# Redesigning an antibody Fv against an MmcQ/YjbR family protein

The target is a bacterial MmcQ/YjbR family DNA-binding protein: MADEETVRRAALALPEVTEEAHWERPSFRVGGKIFAVLRPAERRAVLKLPHDHQEMLFAARPEAFAPARWGRLVWTFVTLPQVDDEQMAALVAEAWREVAPKRLVRQRPG

The starting Fv, numbered sequentially along each chain: VH: QVQLVQSGAEVKKPGSSVKVSCKASGGNFRSFAINWVRQAPGQGLEWMGGIFVRYGRANYAQKFQGRVTITADKSTSTAYMELSSLRSEDTAVYYCARFRLRSRAFFFGMDVWGQGTTVTVSS VL: QSVLTQPPSASGTPGQRVTISCSGSSSNRYIVLLNWYQQLPGTAPKLLIYDYNKRPSGVPDRFSGSKSGTSASLAISGLQSEDEADYYCAALRIVPISVVFGGGIKLTVL

Here is the predicted structure of the unmutated complex.
Amino acid sequence: MADEETVRRAALALPEVTEEAHWERPSFRVGGKIFAVLRPAERRAVLKLPHDHQEMLFAARPEAFAPARWGRLVWTFVTLPQVDDEQMAALVAEAWREVAPKRLVRQRPG
Amino acid sequence: QVQLVQSGAEVKKPGSSVKVSCKASGGNFRSFAINWVRQAPGQGLEWMGGIFVRYGRANYAQKFQGRVTITADKSTSTAYMELSSLRSEDTAVYYCARFRLRSRAFFFGMDVWGQGTTVTVSS
Amino acid sequence: QSVLTQPPSASGTPGQRVTISCSGSSSNRYIVLLNWYQQLPGTAPKLLIYDYNKRPSGVPDRFSGSKSGTSASLAISGLQSEDEADYYCAALRIVPISVVFGGGIKLTVL
Repeated sequence: MADEETVRRAALALPEVTEEAHWERPSFRVGGKIFAVLRPAERRAVLKLPHDHQEMLFAARPEAFAPARWGRLVWTFVTLPQVDDEQMAALVAEAWREVAPKRLVRQRPG
Repeated sequence: QVQLVQSGAEVKKPGSSVKVSCKASGGNFRSFAINWVRQAPGQGLEWMGGIFVRYGRANYAQKFQGRVTITADKSTSTAYMELSSLRSEDTAVYYCARFRLRSRAFFFGMDVWGQGTTVTVSS
Repeated sequence: QSVLTQPPSASGTPGQRVTISCSGSSSNRYIVLLNWYQQLPGTAPKLLIYDYNKRPSGVPDRFSGSKSGTSASLAISGLQSEDEADYYCAALRIVPISVVFGGGIKLTVL
């Protein structure tokens, strides 16, 4: 089962990632853009995932993945106990790829 | 009715690249997820990767990561698969297929297939 | 590498019921959709069953699918000579997005 530390370790292992507060929640950024936010009290994370991928996640496993609405934007709530560490790390890396500068994405194809 | 028509057979030397096309007719190409599946002689089916046409986002099987590039041209309703650094074990029939998706939790499958493109890699 | 295991062959006689298996090597949380494909000799594969047990329009109801744990089964009742083909199960995974085919099973109709 994933937890807050699973997310933190996965995010900080990616190139040029910093951890900063965002509205008093831990957040992870690359190139000044947030791609992940922790909600420890809820045992959840919020990830910026590709639109097509999050639609599949919401449909396939609604117990683990739910829409996180921010104005007109839809991000992905991840219920951490509902995913394993390997899955969580893969989702964090995908969120990073969504916002990272293209030069970094080319250096890390996976 | 949706049809997928692929480019013709190719003979390639080891170390070269091949680019196979998959032209769609019918339906709304922008809404397709085009996948590439290969089959070596006498062997089973092997997924290589796919692309969500609307967003231009490709996903690749780990085995092919770094050697395969999948793209789509919305203006010609054509998807492409390029495989580089060819080896003799890349000799196969390469299929494109539409993986049908719905926005509300209805997942279908590869419901429309191209006719296949034979790629032979020989020295 | 395939995480779906199928026996290499099966046989039956016209009119019989045959069952073709597909077993997974990982938990159900990784697989969100399991499909069956029929491949007649010299042709492209054809979607036969999707989402474990659903039939596309035009597939006869003598083809049925089922799920038990990490295993899936395809049943063919009233076996006909034209059912002689290779049959593949395939799983959709969504973290990361990928498709995995089983090794395939050759069905011979005696």

All structures and outcomes here are a model's predictions, plausible but untested by experiment.

## Round 1: VL Leu92→Asp

Does VL Leu92→Asp sacrifice predicted binding strength?

Prediction: Yes, a great deal of it.

In the starting design, our first template, this CDR-L3 leucine rests against target Met56. With aspartate, the model finds no reliable way to dock the antibody. A likely reason is the cost of burying a charge beside a nonpolar methionine. Leucine stays.

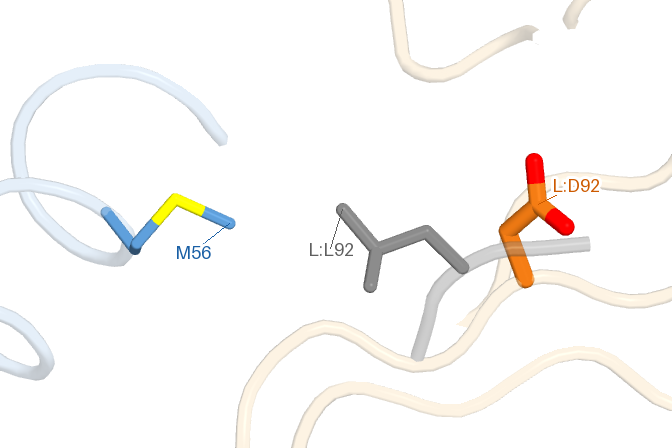
VL Leu92→Asp beside target Met56, with the old side chain in gray, the new one in orange and the target in blue. Dashes in these pictures mark polar contacts in a single prediction; the text counts only contacts that most of the models share.

## Round 2: VH Phe107→Ile / VL Tyr30→Lys

Is VH Phe107→Ile / VL Tyr30→Lys expected to enhance or reduce affinity?

Prediction: Neither, so the template stands.

In CDR-H3, Phe107 touches target Met56, Ala59 and Ala60, whereas isoleucine finds no lasting partner. In CDR-L1, Tyr30 meets target Asp84 and Gln87, whereas lysine has a backbone hydrogen bond with target Arg61. The antibody also shifts, and new interactions, including a salt bridge from VH Arg54 to target Asp52, may offset the losses.

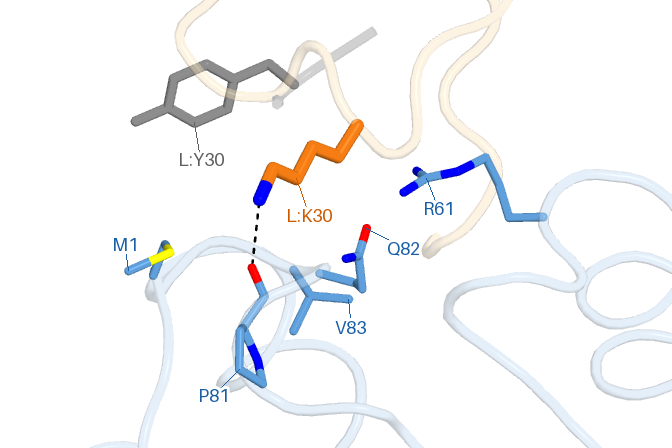
VL Tyr30→Lys near target Arg61, Pro81 and Gln82, with the old binder overlaid on the new pose.

## Round 3: VL Val95→Ile

If the VL Val95→Ile variant were made, would it be expected to lose its grip?

Prediction: No, its grip would tighten.

This CDR-L3 valine contacts target Gln87 and Leu91. Isoleucine keeps those partners and also reaches target Leu57 and Phe65. Like valine, it branches at the beta carbon, next to the backbone, and its extra carbon probably fills this hydrophobic patch better. The variant becomes the template.

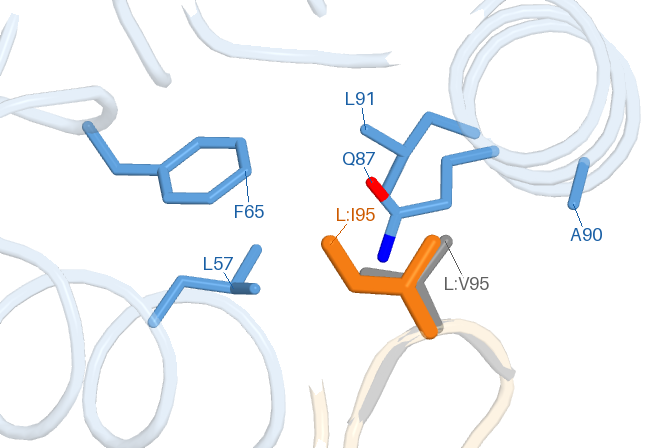
VL Val95→Ile among target Leu57, Phe65, Gln87 and Leu91.

## Round 4: VH Arg104→Lys

Does VH Arg104→Lys show higher modelled affinity than the template?

Prediction: No, the two are comparable.

The CDR-H3 arginine only grazes target Phe58 and Ala59, while lysine forms a salt bridge with target Glu55. Surface salt bridges often do little more than repay the cost of displacing water, which may be the case here. Arginine stays.

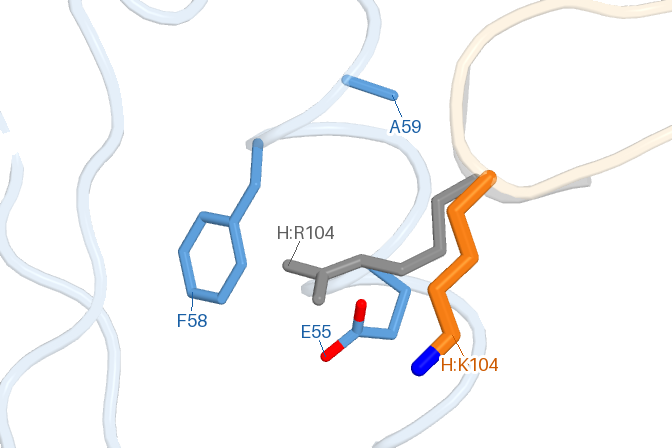
VH Arg104→Lys near target Glu55, Phe58 and Ala59.

## Round 5: VH Arg57→Asp / VL Ile95→Asp

Is predicted binding preserved with VH Arg57→Asp / VL Ile95→Asp?

Prediction: No, it is sharply reduced.

In CDR-H2, Arg57 lies against target Pro50 and pairs with target Glu94, while VL Ile95 occupies the hydrophobic patch. The variant yields no trustworthy complex. One aspartate would face a like charge and the other a greasy surface, so either could be responsible. Both are dropped.

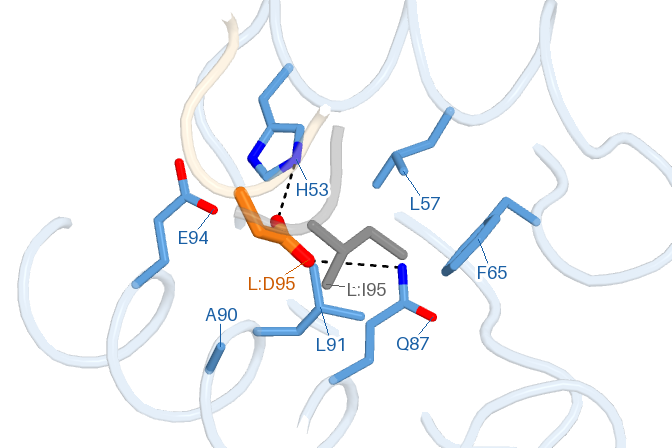
VL Ile95→Asp with target Leu57, Phe65, Gln87 and Leu91.

## Round 6: VH Phe106→Trp

Does VH Phe106→Trp cost any computed binding strength?

Prediction: No, strength is about the same.

Neither ring makes lasting contact with the target from this CDR-H3 position, which fits the neutral result. The template is unchanged.

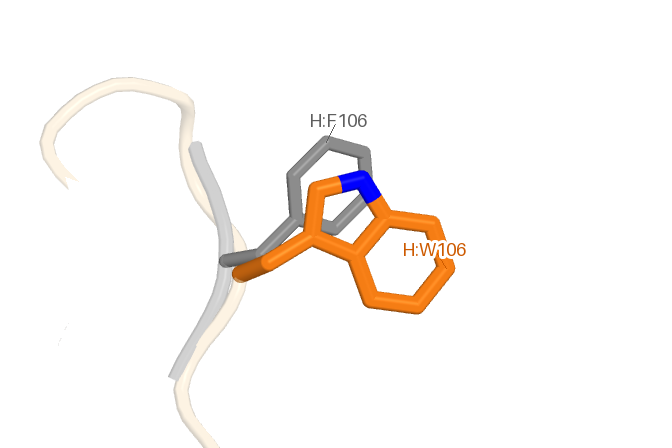
VH Phe106→Trp, with no target residue near enough to draw.

## Round 7: VH Phe106→Trp / VL Ile31→Asp

Is VH Phe106→Trp / VL Ile31→Asp expected to be affinity-enhancing or affinity-reducing?

Prediction: It is expected to be enhancing.

Unlike the phenylalanine, the tryptophan now lies against target Glu55, Met56 and Ala59. VH Arg57 gains a salt bridge to target Asp52, while VH Phe107 and VL Ile94 lose touch with target Met56.

Tryptophan alone is neutral in round 6, so the CDR-L1 aspartate seems to matter, by itself or in combination. The contacts do not show how, since neither residue at VL 31 steadily engages the target here. Both replacements enter the template.

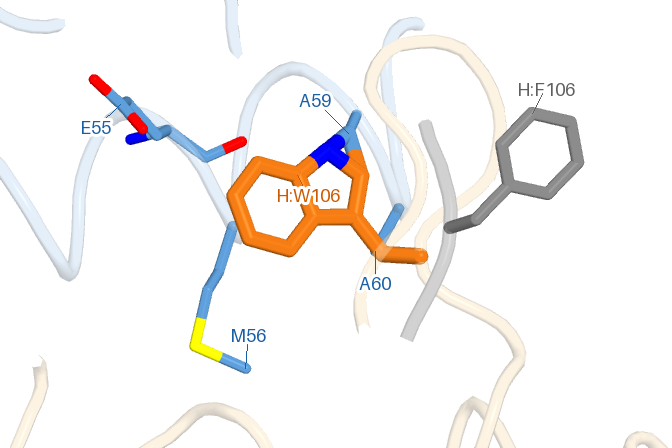
VH Phe106→Trp with target Glu55, Met56, Ala59 and Ala60.

## Round 8: VL Arg29→Lys

Would VL Arg29→Lys loosen the antibody's modelled grip?

Prediction: No, its grip stays about the same.

This CDR-L1 arginine brushes target Asp84, and lysine brushes target Arg61 instead. Keeping the charge and trading one marginal contact for another apparently changes little. The template keeps arginine.

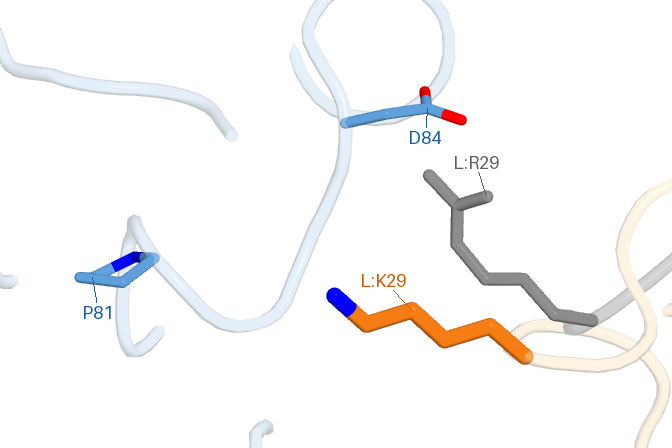
VL Arg29→Lys near target Pro81 and Asp84.

## Round 9: VL Ile94→Leu

Does VL Ile94→Leu raise predicted affinity above the template's?

Prediction: No, affinity is comparable.

Both CDR-L3 residues make a backbone hydrogen bond with target His53 and lean on target Leu57. Leucine gives up a contact with target Arg61, seemingly at little cost in this template. Isoleucine is retained.

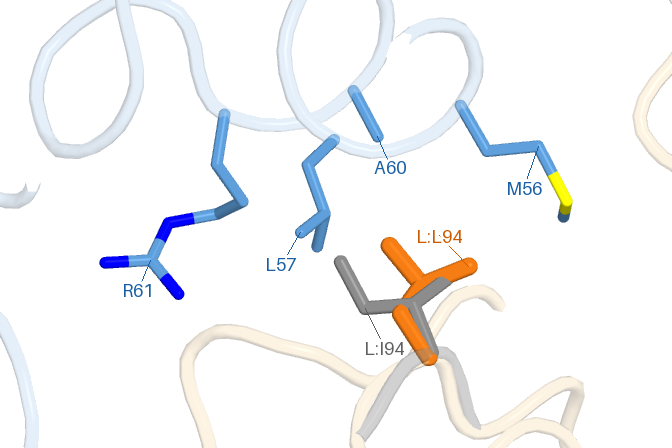
VL Ile94→Leu beside target Met56, Leu57, Ala60 and Arg61.

## Round 10: VL Pro96→Ile

Is computed binding preserved in the VL Pro96→Ile variant?

Prediction: Preserved and greatly improved.

The CDR-L3 proline has no stable partner, but isoleucine settles against Glu86, Gln87 and Ala90 on a target helix. CDR-L1 adjusts too: VL Asn28 hydrogen-bonds to target Gln87, VL Arg29 gains a backbone hydrogen bond with target Arg61, and VL Tyr30 trades target Asp84 for Glu63. Meanwhile, VL Leu92 leaves target Met56 and VL Ile95 leaves target Leu57.

The gain may come both from the new side-chain contact and from lifting proline's constraint on the backbone. This is the new template.

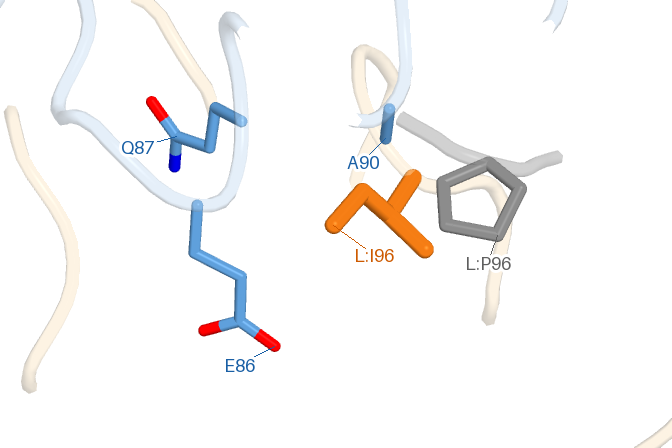
VL Pro96→Ile with target Glu86, Gln87 and Ala90.

## Round 11: VL Tyr30→Lys / VL Ile94→Leu

Does VL Tyr30→Lys / VL Ile94→Leu sacrifice modelled binding strength?

Prediction: Yes, the loss is large.

The tyrosine now spreads across target Arg61, Glu63, Ala64 and Gln82. Lysine hydrogen-bonds with target Arg61 and Gln82 but lacks the ring's broad surface. Leucine exchanges target Leu57 for Ala60, and hydrogen bonds from VL Asn28, Arg29 and Ile95 disappear.

Each replacement appears in an earlier neutral round, so either the pairing is harmful or this template is less tolerant. Neither is kept.

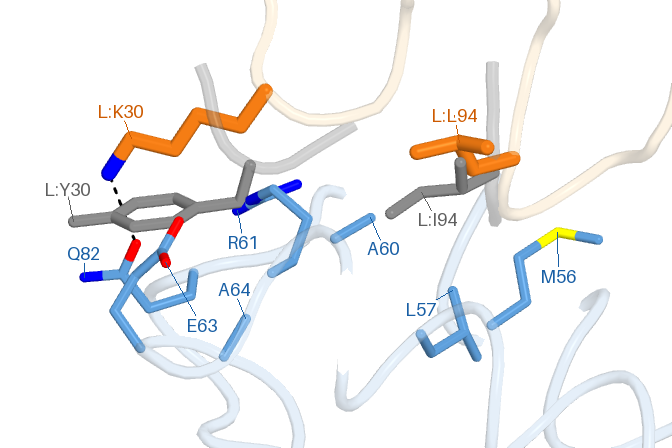
VL Tyr30→Lys / VL Ile94→Leu with target Leu57, Ala60, Arg61, Glu63 and Gln82.

## Round 12: VL Ile94→Met

Should we expect VL Ile94→Met to enhance affinity or reduce it?

Prediction: To reduce it substantially.

Methionine keeps the backbone bond with target His53 and the contact with target Met56, but it too swaps target Leu57 for Ala60. VL Leu33 loses target Ala60, and VL Arg29 loses its bond with target Arg61. The longer, flexible side chain may unsettle neighboring CDR-L1. Isoleucine stays.

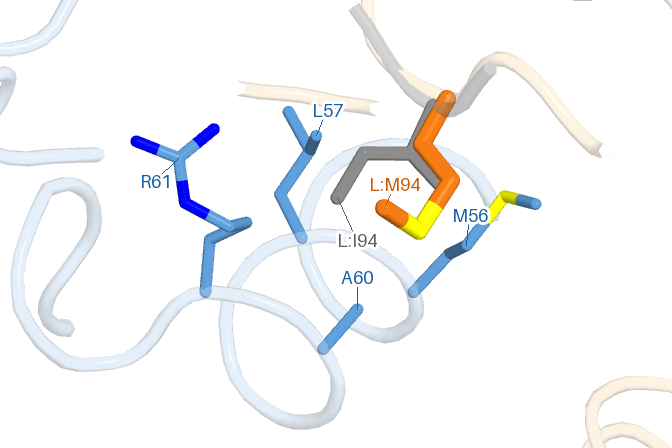
VL Ile94→Met beside target Met56, Leu57, Ala60 and Arg61.

## Round 13: VL Ile95→Leu

If made, would the VL Ile95→Leu variant be expected to lose grip?

Prediction: Yes, its grip would loosen severely.

Leucine retains target His53, Phe65, Gln87 and Leu91 but misses Val83. The CDR-L1 contacts gained in round 10 also vanish. Moving the branch one carbon outward may spoil a fit on which the adjacent loop depends. The template stands.

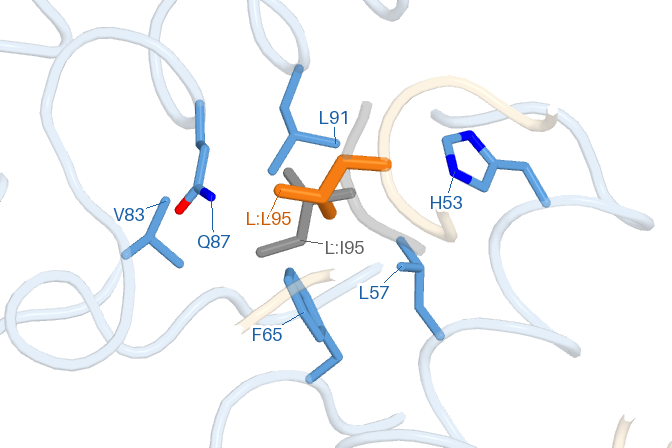
VL Ile95→Leu among target Phe65, Val83, Gln87 and Leu91.

## Round 14: VL Ile95→Thr

Does VL Ile95→Thr show enhanced predicted affinity over the template?

Prediction: No, it is diminished.

Threonine adds a hydrogen bond to target Gln87 but no longer reaches target Phe65 or Val83, and VL Asp31 loses its own bond to that glutamine. A smaller, polar side chain probably underfills the patch, though its beta branch may explain why it suffers less than leucine. The replacement is dropped.

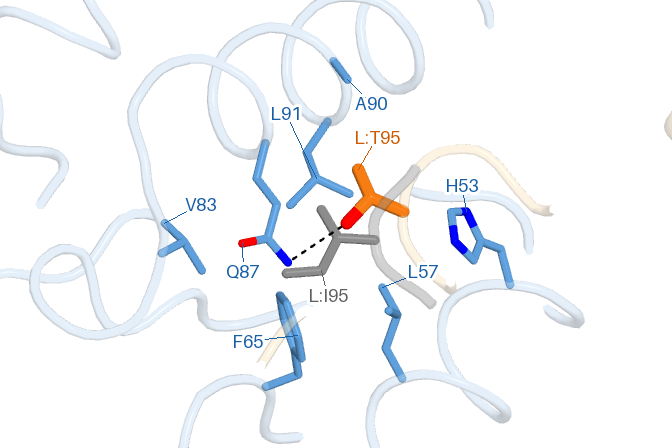
VL Ile95→Thr among target Phe65, Val83, Gln87 and Leu91.

## What this target wants

The best design is the round 10 template, which carries VH Phe106→Trp / VL Ile31→Asp / VL Val95→Ile / VL Pro96→Ile. It has a confidently modelled interface and is predicted to bind far better than the starting Fv.

Its sequence: VH: QVQLVQSGAEVKKPGSSVKVSCKASGGNFRSFAINWVRQAPGQGLEWMGGIFVRYGRANYAQKFQGRVTITADKSTSTAYMELSSLRSEDTAVYYCARFRLRSRAWFFGMDVWGQGTTVTVSS VL: QSVLTQPPSASGTPGQRVTISCSGSSSNRYDVLLNWYQQLPGTAPKLLIYDYNKRPSGVPDRFSGSKSGTSASLAISGLQSEDEADYYCAALRIIIISVVFGGGIKLTVL

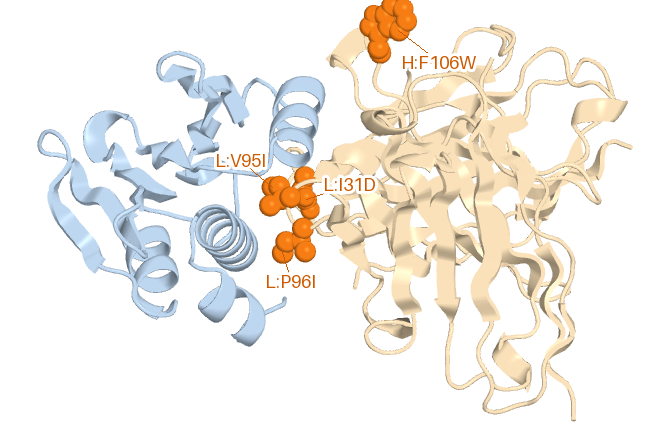
The final complex, with the target in pale blue, the binder in pale orange and the replaced side chains as orange spheres.

The predictions favor hydrophobic, beta-branched side chains along CDR-L3. VL Ile94 and Ile97 engage the target helix bearing His53 and Met56, VL Ile95 fits against target Phe65, Val83 and Leu91, and VL Ile96 covers target Glu86, Gln87 and Ala90. Backbone hydrogen bonds with target His53 anchor the loop.

Around this core, the model places aromatic rings: VL Tyr30 over target Arg61, Glu63 and Ala64, and VH Phe52 and Phe107 on target Met56. The positive VH Arg57 pairs with target Asp52 and Glu94, and VL Asp31 hydrogen-bonds to target Gln87. None of these positions is changed alone, so their requirements are less certain.

The predictions argue against aspartate at VL 92, methionine at VL 94, and leucine or threonine at VL 95. Shape appears to matter as much as hydrophobicity, and a replacement tolerated in one template needs checking again in the next.